# Mutating a nanobody against a MutS_I domain-containing protein

The starting design was a 114-residue nanobody (VHH) set against a MutS_I domain-containing protein from Desulfonema magnum, possibly just one domain of it. All structures and binding outcomes here were computed, not measured.

Target: MLLTVPPFPVKLVTRYNELKQEAPDCVLLMQVGAFMQVMNDDARAVSEITGLKLQMFGDADDPVVLGGFPKSGMDKYVGRLVRAGRSVAIAPPG

Starting nanobody: QVQLQESGGGLVQAGGSLRLSCAASGSIDYDASMGWYRQAPGKQREFVAISYIGMTHEAGSVKGRFTISRDNAKNTVYLQMNSLEPEDTAVYYCNVFYLGDEYWGQGTQVTVSA

The predicted pose of the binder on its target:
């Protein structure tokens, strides 16, 4: 059975992309509630390095790839990213 | 294996409110997506709302009237439905996606009378 691809709120993607422009060479971890989220190319990079599971949202023409982990796991994930040579930027709740 | 138990449907007058619940049993964790779809007679199933790793999103047709919320400790997702309209009449299905598998509840009927 094909997986469901639910719509995604444009405002959340827009906020992520705006913050990413301030730190384009970093993996951006954006806090949403009790979770740290990554999107698109950053999500793919984190998944490749850490095994983080990802989910796809939106339309086939402009999909959003999203992953995340509890804020309490920050040291573990950031540590793995830094050890793999990536710089990390952290955005607090907006 | 994940099993879903929906509750909270029923008959309500236009302008009224209902709260749907869906409790998941079995092994799921914070990184499961949990949400709601609905299907009116003769129509295709349509997205209503989803919760995933802190993100919530409601369909444009219900935004401002329906609110999804989630209790990860109870593996339960809720749909608060306010300002109900006859056009909201449908079977509402709980949907969970976890570890590459998709699960559906059996549905709960919501009927909104004029």
């Amino acid at each position: 059975m094909l997986l469901t691809v639910p719509p995604f709120p444009v405002k959340l993607v827009t906020r992520y992309n705006e913050l990413k422009q301030e730190a384009p060479d970093c993996v951006l971890l954006m806090q949403v509630g009790a979770f740290m989220q990554v999107m698109n190319d950053d999500a793919r990079a984190v998944s490749e390095i850490t095994g983080l599971k990802l989910q796809m949202f939106g339309d086939a023409d402009d999909p959003v790839v999203l992953g995340g982990f509890p804020k309490s796991g920050m040291d573990k994930y950031v540590g793995r990213l830094v050890r793999a040579g990536r710089s990390v930027a952290i955005a607090p709740p907006g | 294996q994940v099993q879903l138990q929906e509750s909270g449907g029923g008959l309500v007058q236009a302008g009224g409110s209902l709260r749907l619940s869906c409790a998941a049993s079995g092994s799921i964790d914070y990184d499961a997506s949990m949400g709601w779809y609905r299907q009116a007679p003769g129509k295709q199933r349509e997205f209503v709302a989803i919760s995933y790793i802190g993100m919530t999103h409601e369909a444009g047709s219900v935004k401002g009237r329906f609110t999804i919320s989630r209790d990860n400790a109870k593996n339960t997702v809720y749909l608060q439905m306010n300002s109900l309209e006859p056009e909201d009449t449908a079977v509402y299905y709980c949907n969970v996606f976890y570890l590459g598998d998709e699960y559906w509840g059996q549905g709960t009927q919501v009927t909104v009378s004029a």

Numbering runs sequentially along each chain, not by an antibody scheme. The binder's CDR2 made much of the contact. Its I53 lay against the target's F35, Q37 and strand residues L66 to G68, with a backbone hydrogen bond to Q37, while its Y52 met target Q55, F57 and L66. Binder F47, I50, M55 and H57 covered the target's proline-rich loop from P6 to P9. In CDR1, Y30 rested on target F35, F69 and P70, and CDR3 reached target L3, T4, K53 and Q55.

Each design was made from the best one so far, the baseline, and compared with it. All mutations are in the binder.

## I50Y

The predicted grip of the I50Y variant on the target tightened. In CDR2, isoleucine had touched only target P6. Tyrosine kept that contact, reached target F57 and hydrogen-bonded to the backbone of target P7. Aromatic rings sit well against proline and phenylalanine, so fuller coverage of this patch may have helped. This became the baseline.

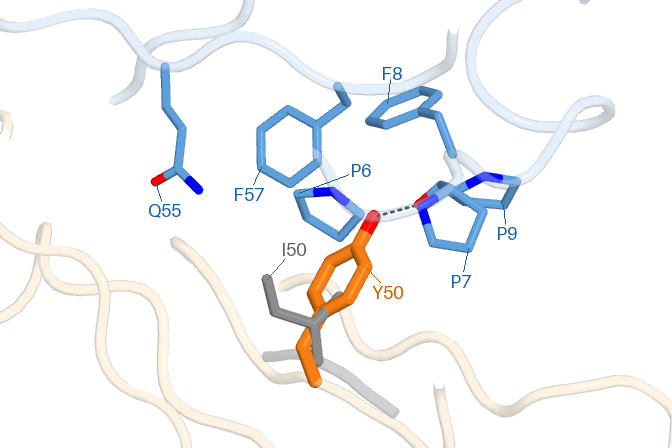
I50Y near target P6 to P9, Q55 and F57, with the old side chain gray, the new one orange and target residues blue. Only one of the repeated predictions is pictured each time, with dashes for its possible hydrogen bonds; the text goes by what most predictions agree on, which may be fewer bonds.

## Y50I/F97Y

With Y50I/F97Y, the binder was predicted to hold the target far less firmly. I50 touched target P6 and F57 but lacked the bond to P7. In CDR3, Y97 met target L3 and Q55 just as phenylalanine had, and binder S33 gained a hydrogen bond to Q55. Undoing the earlier gain probably cost something, but the two mutations' shares could not be separated.

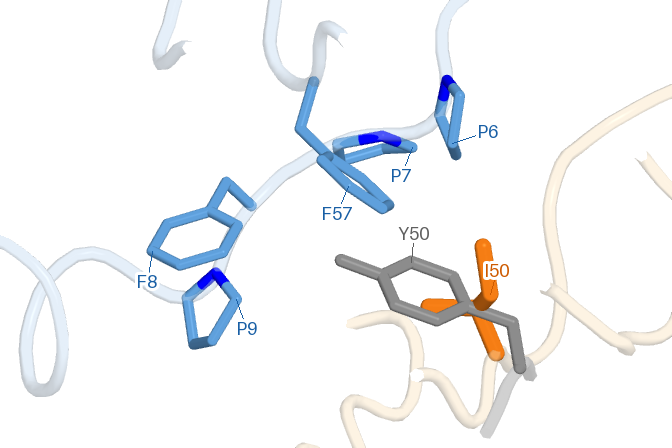
Y50I beside target P6 to P9 and F57.

## Y52I/I53Y

What Y52I/I53Y did to modelled binding was strengthen it. The smaller I52 stayed against target Q55 and F57 but let go of L66. Y53 kept all of isoleucine's contacts and also reached target Q55, hydrogen-bonding to it.

Binder D31 gained a backbone hydrogen bond to Q55 too, and framework W104 met target T4. Meanwhile, binder H57 lost target F8, and binder F97 lost L3 and Q55. Moving the ring along by one position seemed to reorganize the interface around Q55. Both mutations joined I50Y in the baseline.

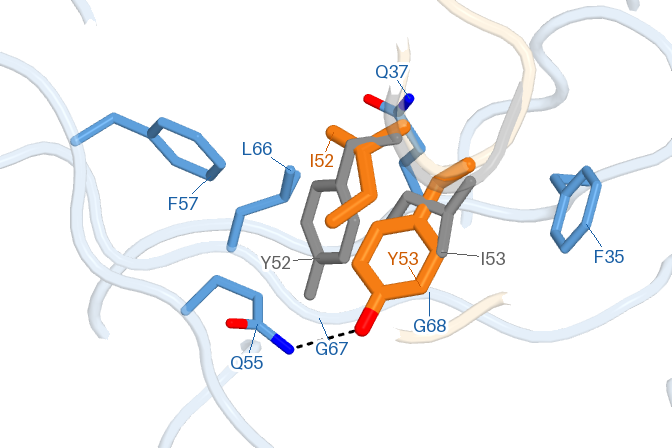
Y52I/I53Y with target F35, Q37, Q55, F57 and L66 to G68.

## Y53I

The Y53I variant's computed grip loosened sharply. Isoleucine still lay on target F35 and L66 to G68 and kept the backbone bond to Q37. It lost its other contact with Q37 and all contact with Q55. Glycines leave a strand's backbone exposed, and a short, branched side chain probably could not span that flat surface to Q55.

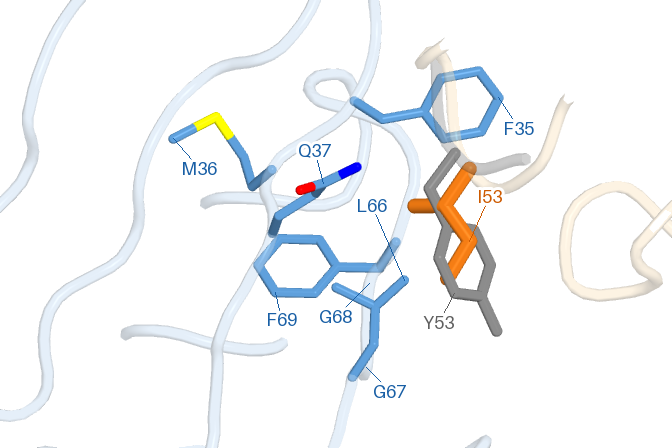
Y53I against target F35 to Q37 and L66 to F69.

## D31L

With D31L, the binder held the target less firmly in the prediction. In the baseline, this CDR1 aspartate formed a salt bridge with target K53. Leucine touched the lysine and kept the backbone bond to target Q55, but could not pair with the charge, which likely explains the drop. Binder I52 and Y53 also stopped nestling against Q55.

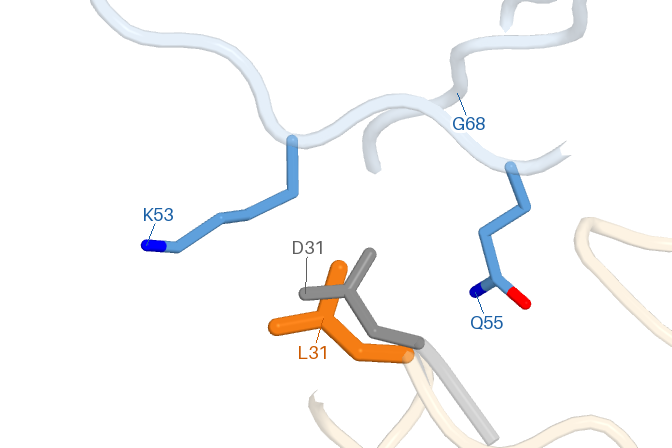
D31L with target K53, Q55 and G68.

## I52Y

I52Y greatly weakened predicted binding. The restored tyrosine regained target L66, binder F97 returned to L3 and Q55, and binder Y53 found a hydrogen bond to the G68 backbone. However, binder D31 and Y53 both lost their hydrogen bonds to target Q55, and Y53 no longer lay closely against Q37. Adjacent tyrosines apparently disturbed a better arrangement, so the earlier double mutation seemed to need both halves.

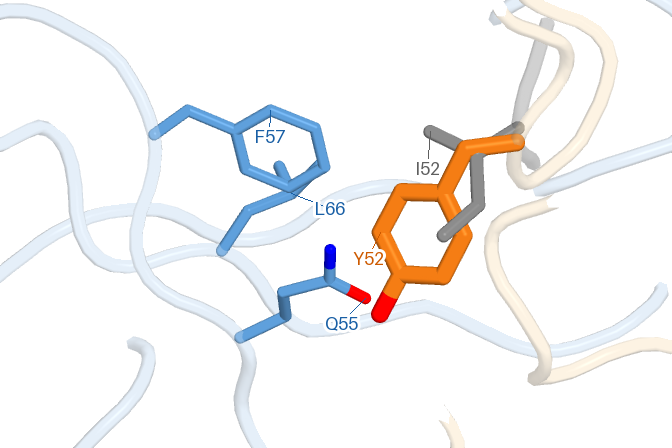
I52Y beside target Q55, F57 and L66.

## Y53H/M55V

The expected grip of the Y53H/M55V variant was far looser. No reliable binding arrangement emerged, so there were no new contacts to read. The mutations shortened both the tyrosine that reached target Q55 and the CDR2 methionine that covered target F8, P9 and L12. Either could have mattered.

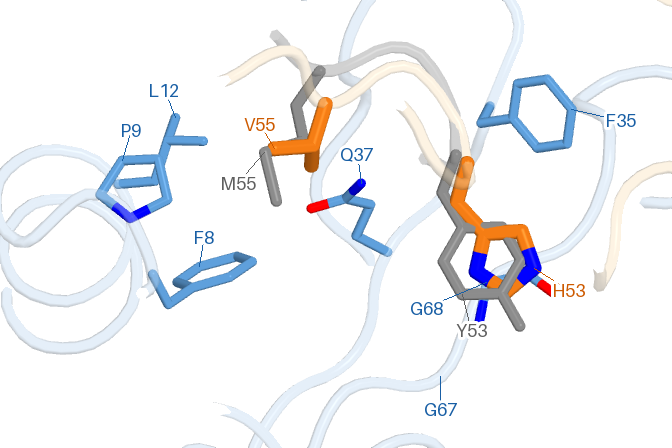
Y53H/M55V with target F8, P9, L12, F35, Q37, G67 and G68.

## Y50W/Y53F

With Y50W/Y53F, the modelled binder held on much less firmly. W50 kept tyrosine's contacts, including the P7 backbone bond, and added target F8 and P9. Binder M55 shifted from P9 toward target V32, Q37 and L66, and binder W104 left T4. F53 lost target Q55 and kept only its backbone bond at Q37. The missing hydroxyl was a plausible cause, though tryptophan's bulk could also have contributed.

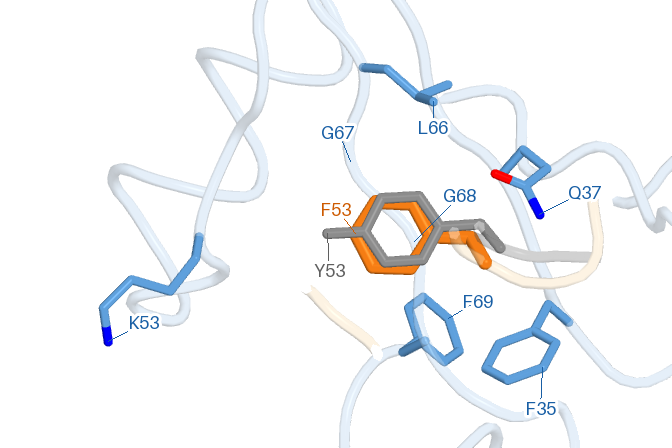
Y53F, from Y50W/Y53F, with target F35, Q37, K53 and L66 to F69.

## I52E/E102I

What I52E/E102I did to computed binding was weaken it severely. The model could not place this binder with any certainty. Glutamate put a charge where isoleucine had met target Q55 and F57, while isoleucine in CDR3 removed the side chain that had hydrogen-bonded to target T4. Both are plausible costs, but neither was tested alone.

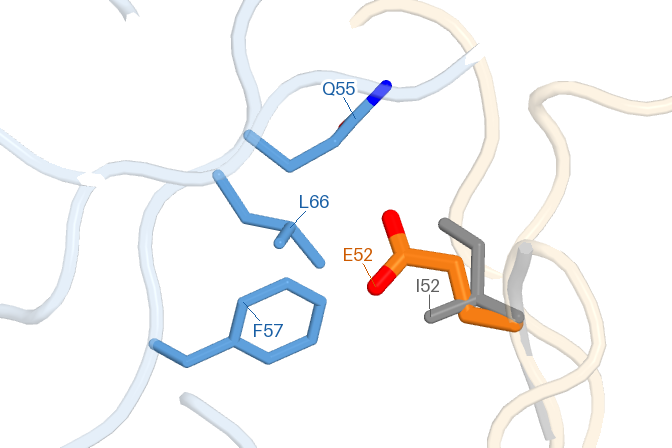
I52E laid onto the earlier design's pose, near target Q55, F57 and L66.

## I52L

The I52L variant's predicted grip neither tightened nor loosened appreciably. Leucine met target Q55 and F57 as isoleucine had, and binder F97 regained target L3. A medium-sized aliphatic side chain seemed to suffice here, however it branched. The baseline kept I52.

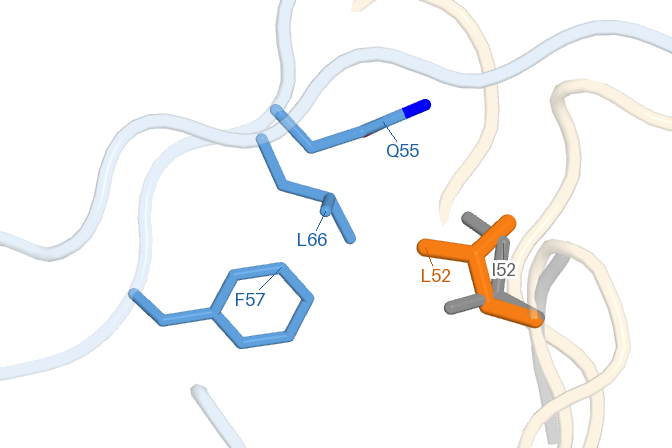
I52L beside target Q55, F57 and L66.

## Y53R

With Y53R, the binder was expected to hold the target far less firmly, and its placement became too uncertain to interpret. Arginine is long and can donate hydrogen bonds, but it is flexible and positively charged. It probably made a poor substitute for a rigid ring over the target's F35 and glycines, with target K53 nearby.

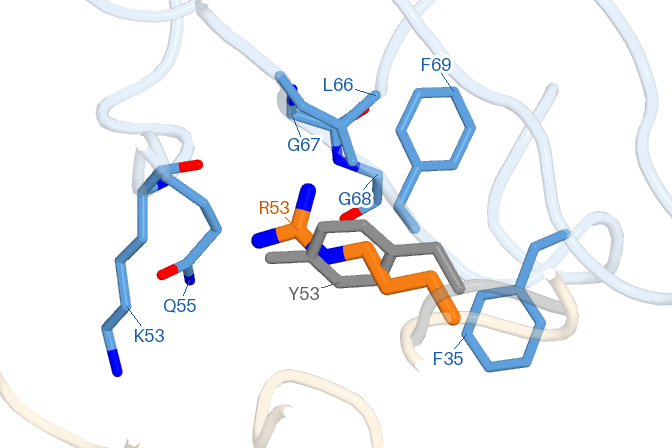
Y53R laid onto the earlier design's pose, with target F35, K53, Q55 and L66 to F69.

## D31S/Y53H

D31S/Y53H weakened modelled binding by a wide margin. Serine only grazed target K53 and Q55, losing both the salt bridge and the backbone bond. Histidine kept tyrosine's other contacts but fell short of Q55. Binder F97 came back against Q55, which apparently could not make up for polar links lost at both positions.

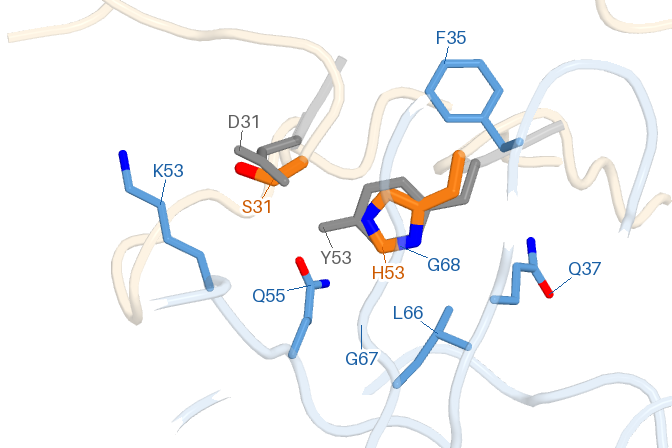
D31S/Y53H with target F35, Q37, K53, Q55 and L66 to G68.

## Y50L

The computed grip of the Y50L variant stayed about the same. Leucine lay against target P7 and F57, giving up P6 and the hydrogen bond, while binder S33 also met F57. That bond was therefore evidently dispensable. Hydrophobic coverage may matter more here, although the contacts did not fully explain why leucine matched tyrosine when isoleucine had not. Y50 stayed in the baseline.

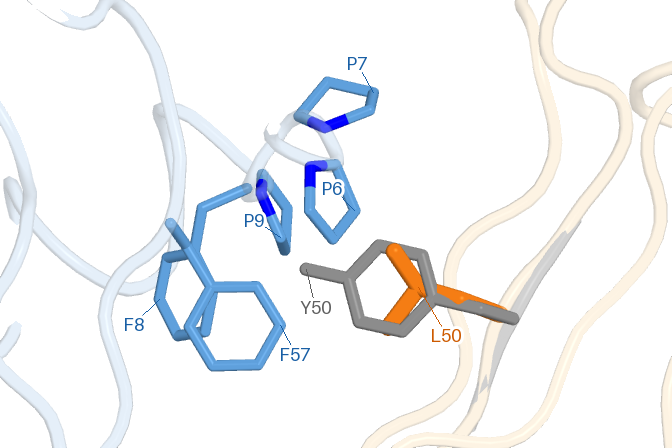
Y50L beside target P6 to P9 and F57.

## Y53F

With Y53F, the binder held the target much less firmly in the model. Phenylalanine preserved the contacts with target F35, Q37 and L66 to G68, including the backbone bond, but lost Q55 entirely. Binder W104 also left target T4. Since only a hydroxyl had been removed, this was the clearest sign that the link to Q55 mattered. This mutation could also account for the drop with Y50W/Y53F.

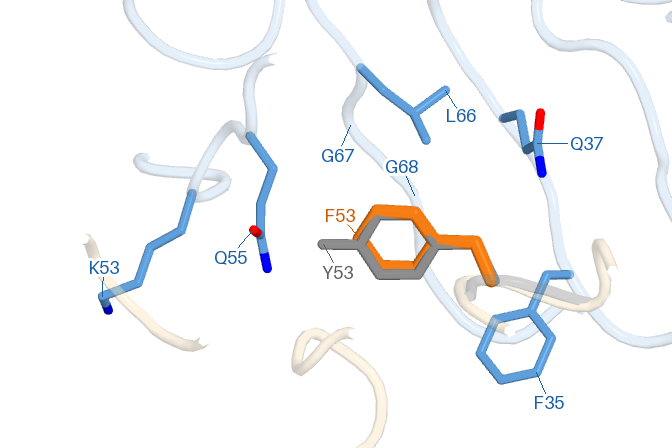
Y53F with target F35, Q37, K53, Q55 and L66 to G68.

## G54R

What G54R did to expected binding was weaken it greatly. The CDR2 glycine had only brushed target V32 and F35. Arginine hydrogen-bonded to target Q55 and the M56 backbone and touched F57, but with the binder docked differently. The original arrangement probably lacked room for a large side chain, or relied on glycine's backbone flexibility.

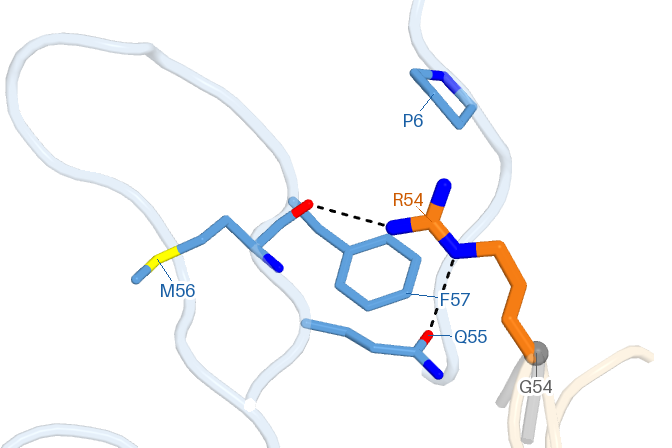
G54R with the old binder laid onto the new pose, near target P6, Q55, M56 and F57.

## D31Y/F97Y

The D31Y/F97Y variant's predicted grip loosened. Y31 rested on target K53 and kept the backbone bond to Q55, but the salt bridge was gone. Y97 touched target L3, where phenylalanine had made no steady contact. Binder I52 and Y53 eased away from Q55, and W104 from T4. The resemblance to D31L suggested the lost charge as a cause, without isolating it.

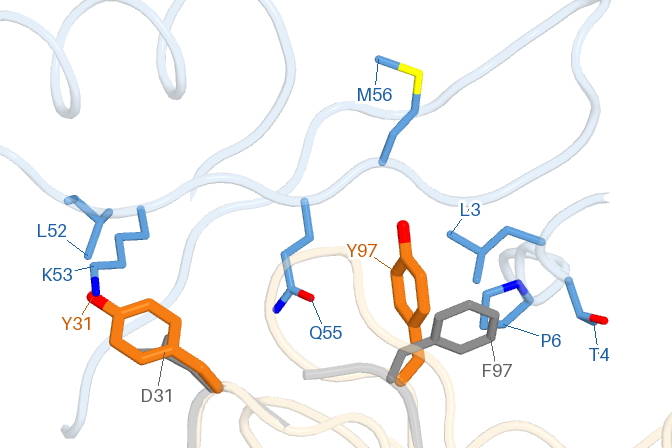
D31Y/F97Y with target L3, T4, P6, L52, K53, Q55 and M56.

## D31Y/L99I

With D31Y/L99I, the computed hold on the target was far weaker. Y31 touched target L52 and K53 and kept its backbone bond, again without a salt bridge. In CDR3, I99 retained leucine's contact with K53 and added target Q55. Binder Y53 lost Q55 altogether, and W104 lost T4. Isoleucine may have displaced Y53 from Q55, but it was never tried alone.

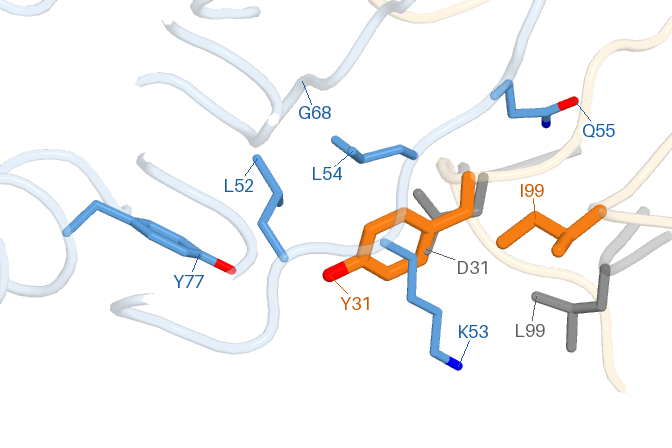
D31Y/L99I with target L52 to Q55, G68 and Y77.

## The final design

The best design overall was I50Y/Y52I/I53Y. It was predicted to bind far better than the start, with a confidently modelled interface.

Final nanobody: QVQLQESGGGLVQAGGSLRLSCAASGSIDYDASMGWYRQAPGKQREFVAYSIYGMTHEAGSVKGRFTISRDNAKNTVYLQMNSLEPEDTAVYYCNVFYLGDEYWGQGTQVTVSA

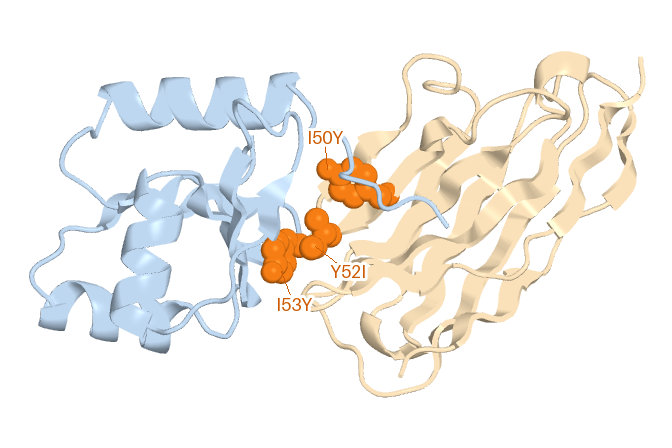
The final complex, with the target pale blue, the binder pale orange and the side chains that differ from the start as orange spheres.

## What this target wants from a binder

The predictions favored tyrosine at binder position 53 above all, with its ring across target F35 and L66 to G68 and its hydroxyl reaching target Q55. Isoleucine, phenylalanine and arginine each fared far worse there, as did both designs containing histidine.

Around that tyrosine, they favored isoleucine or leucine at binder 52, aspartate at 31 to pair with target K53, and tyrosine or leucine at 50 against the proline-rich loop and target F57. Glycine at 54 was best left alone. Binder Y30, Y37, F47, M55, H57, L99, E102 and W104 completed the interface, though none was mutated on its own.

The changes to avoid were a second tyrosine at binder 52, arginine at 54 and loss of the charge at 31. Extra contacts elsewhere did not rescue predicted binding once the links to target Q55 and K53 were disturbed.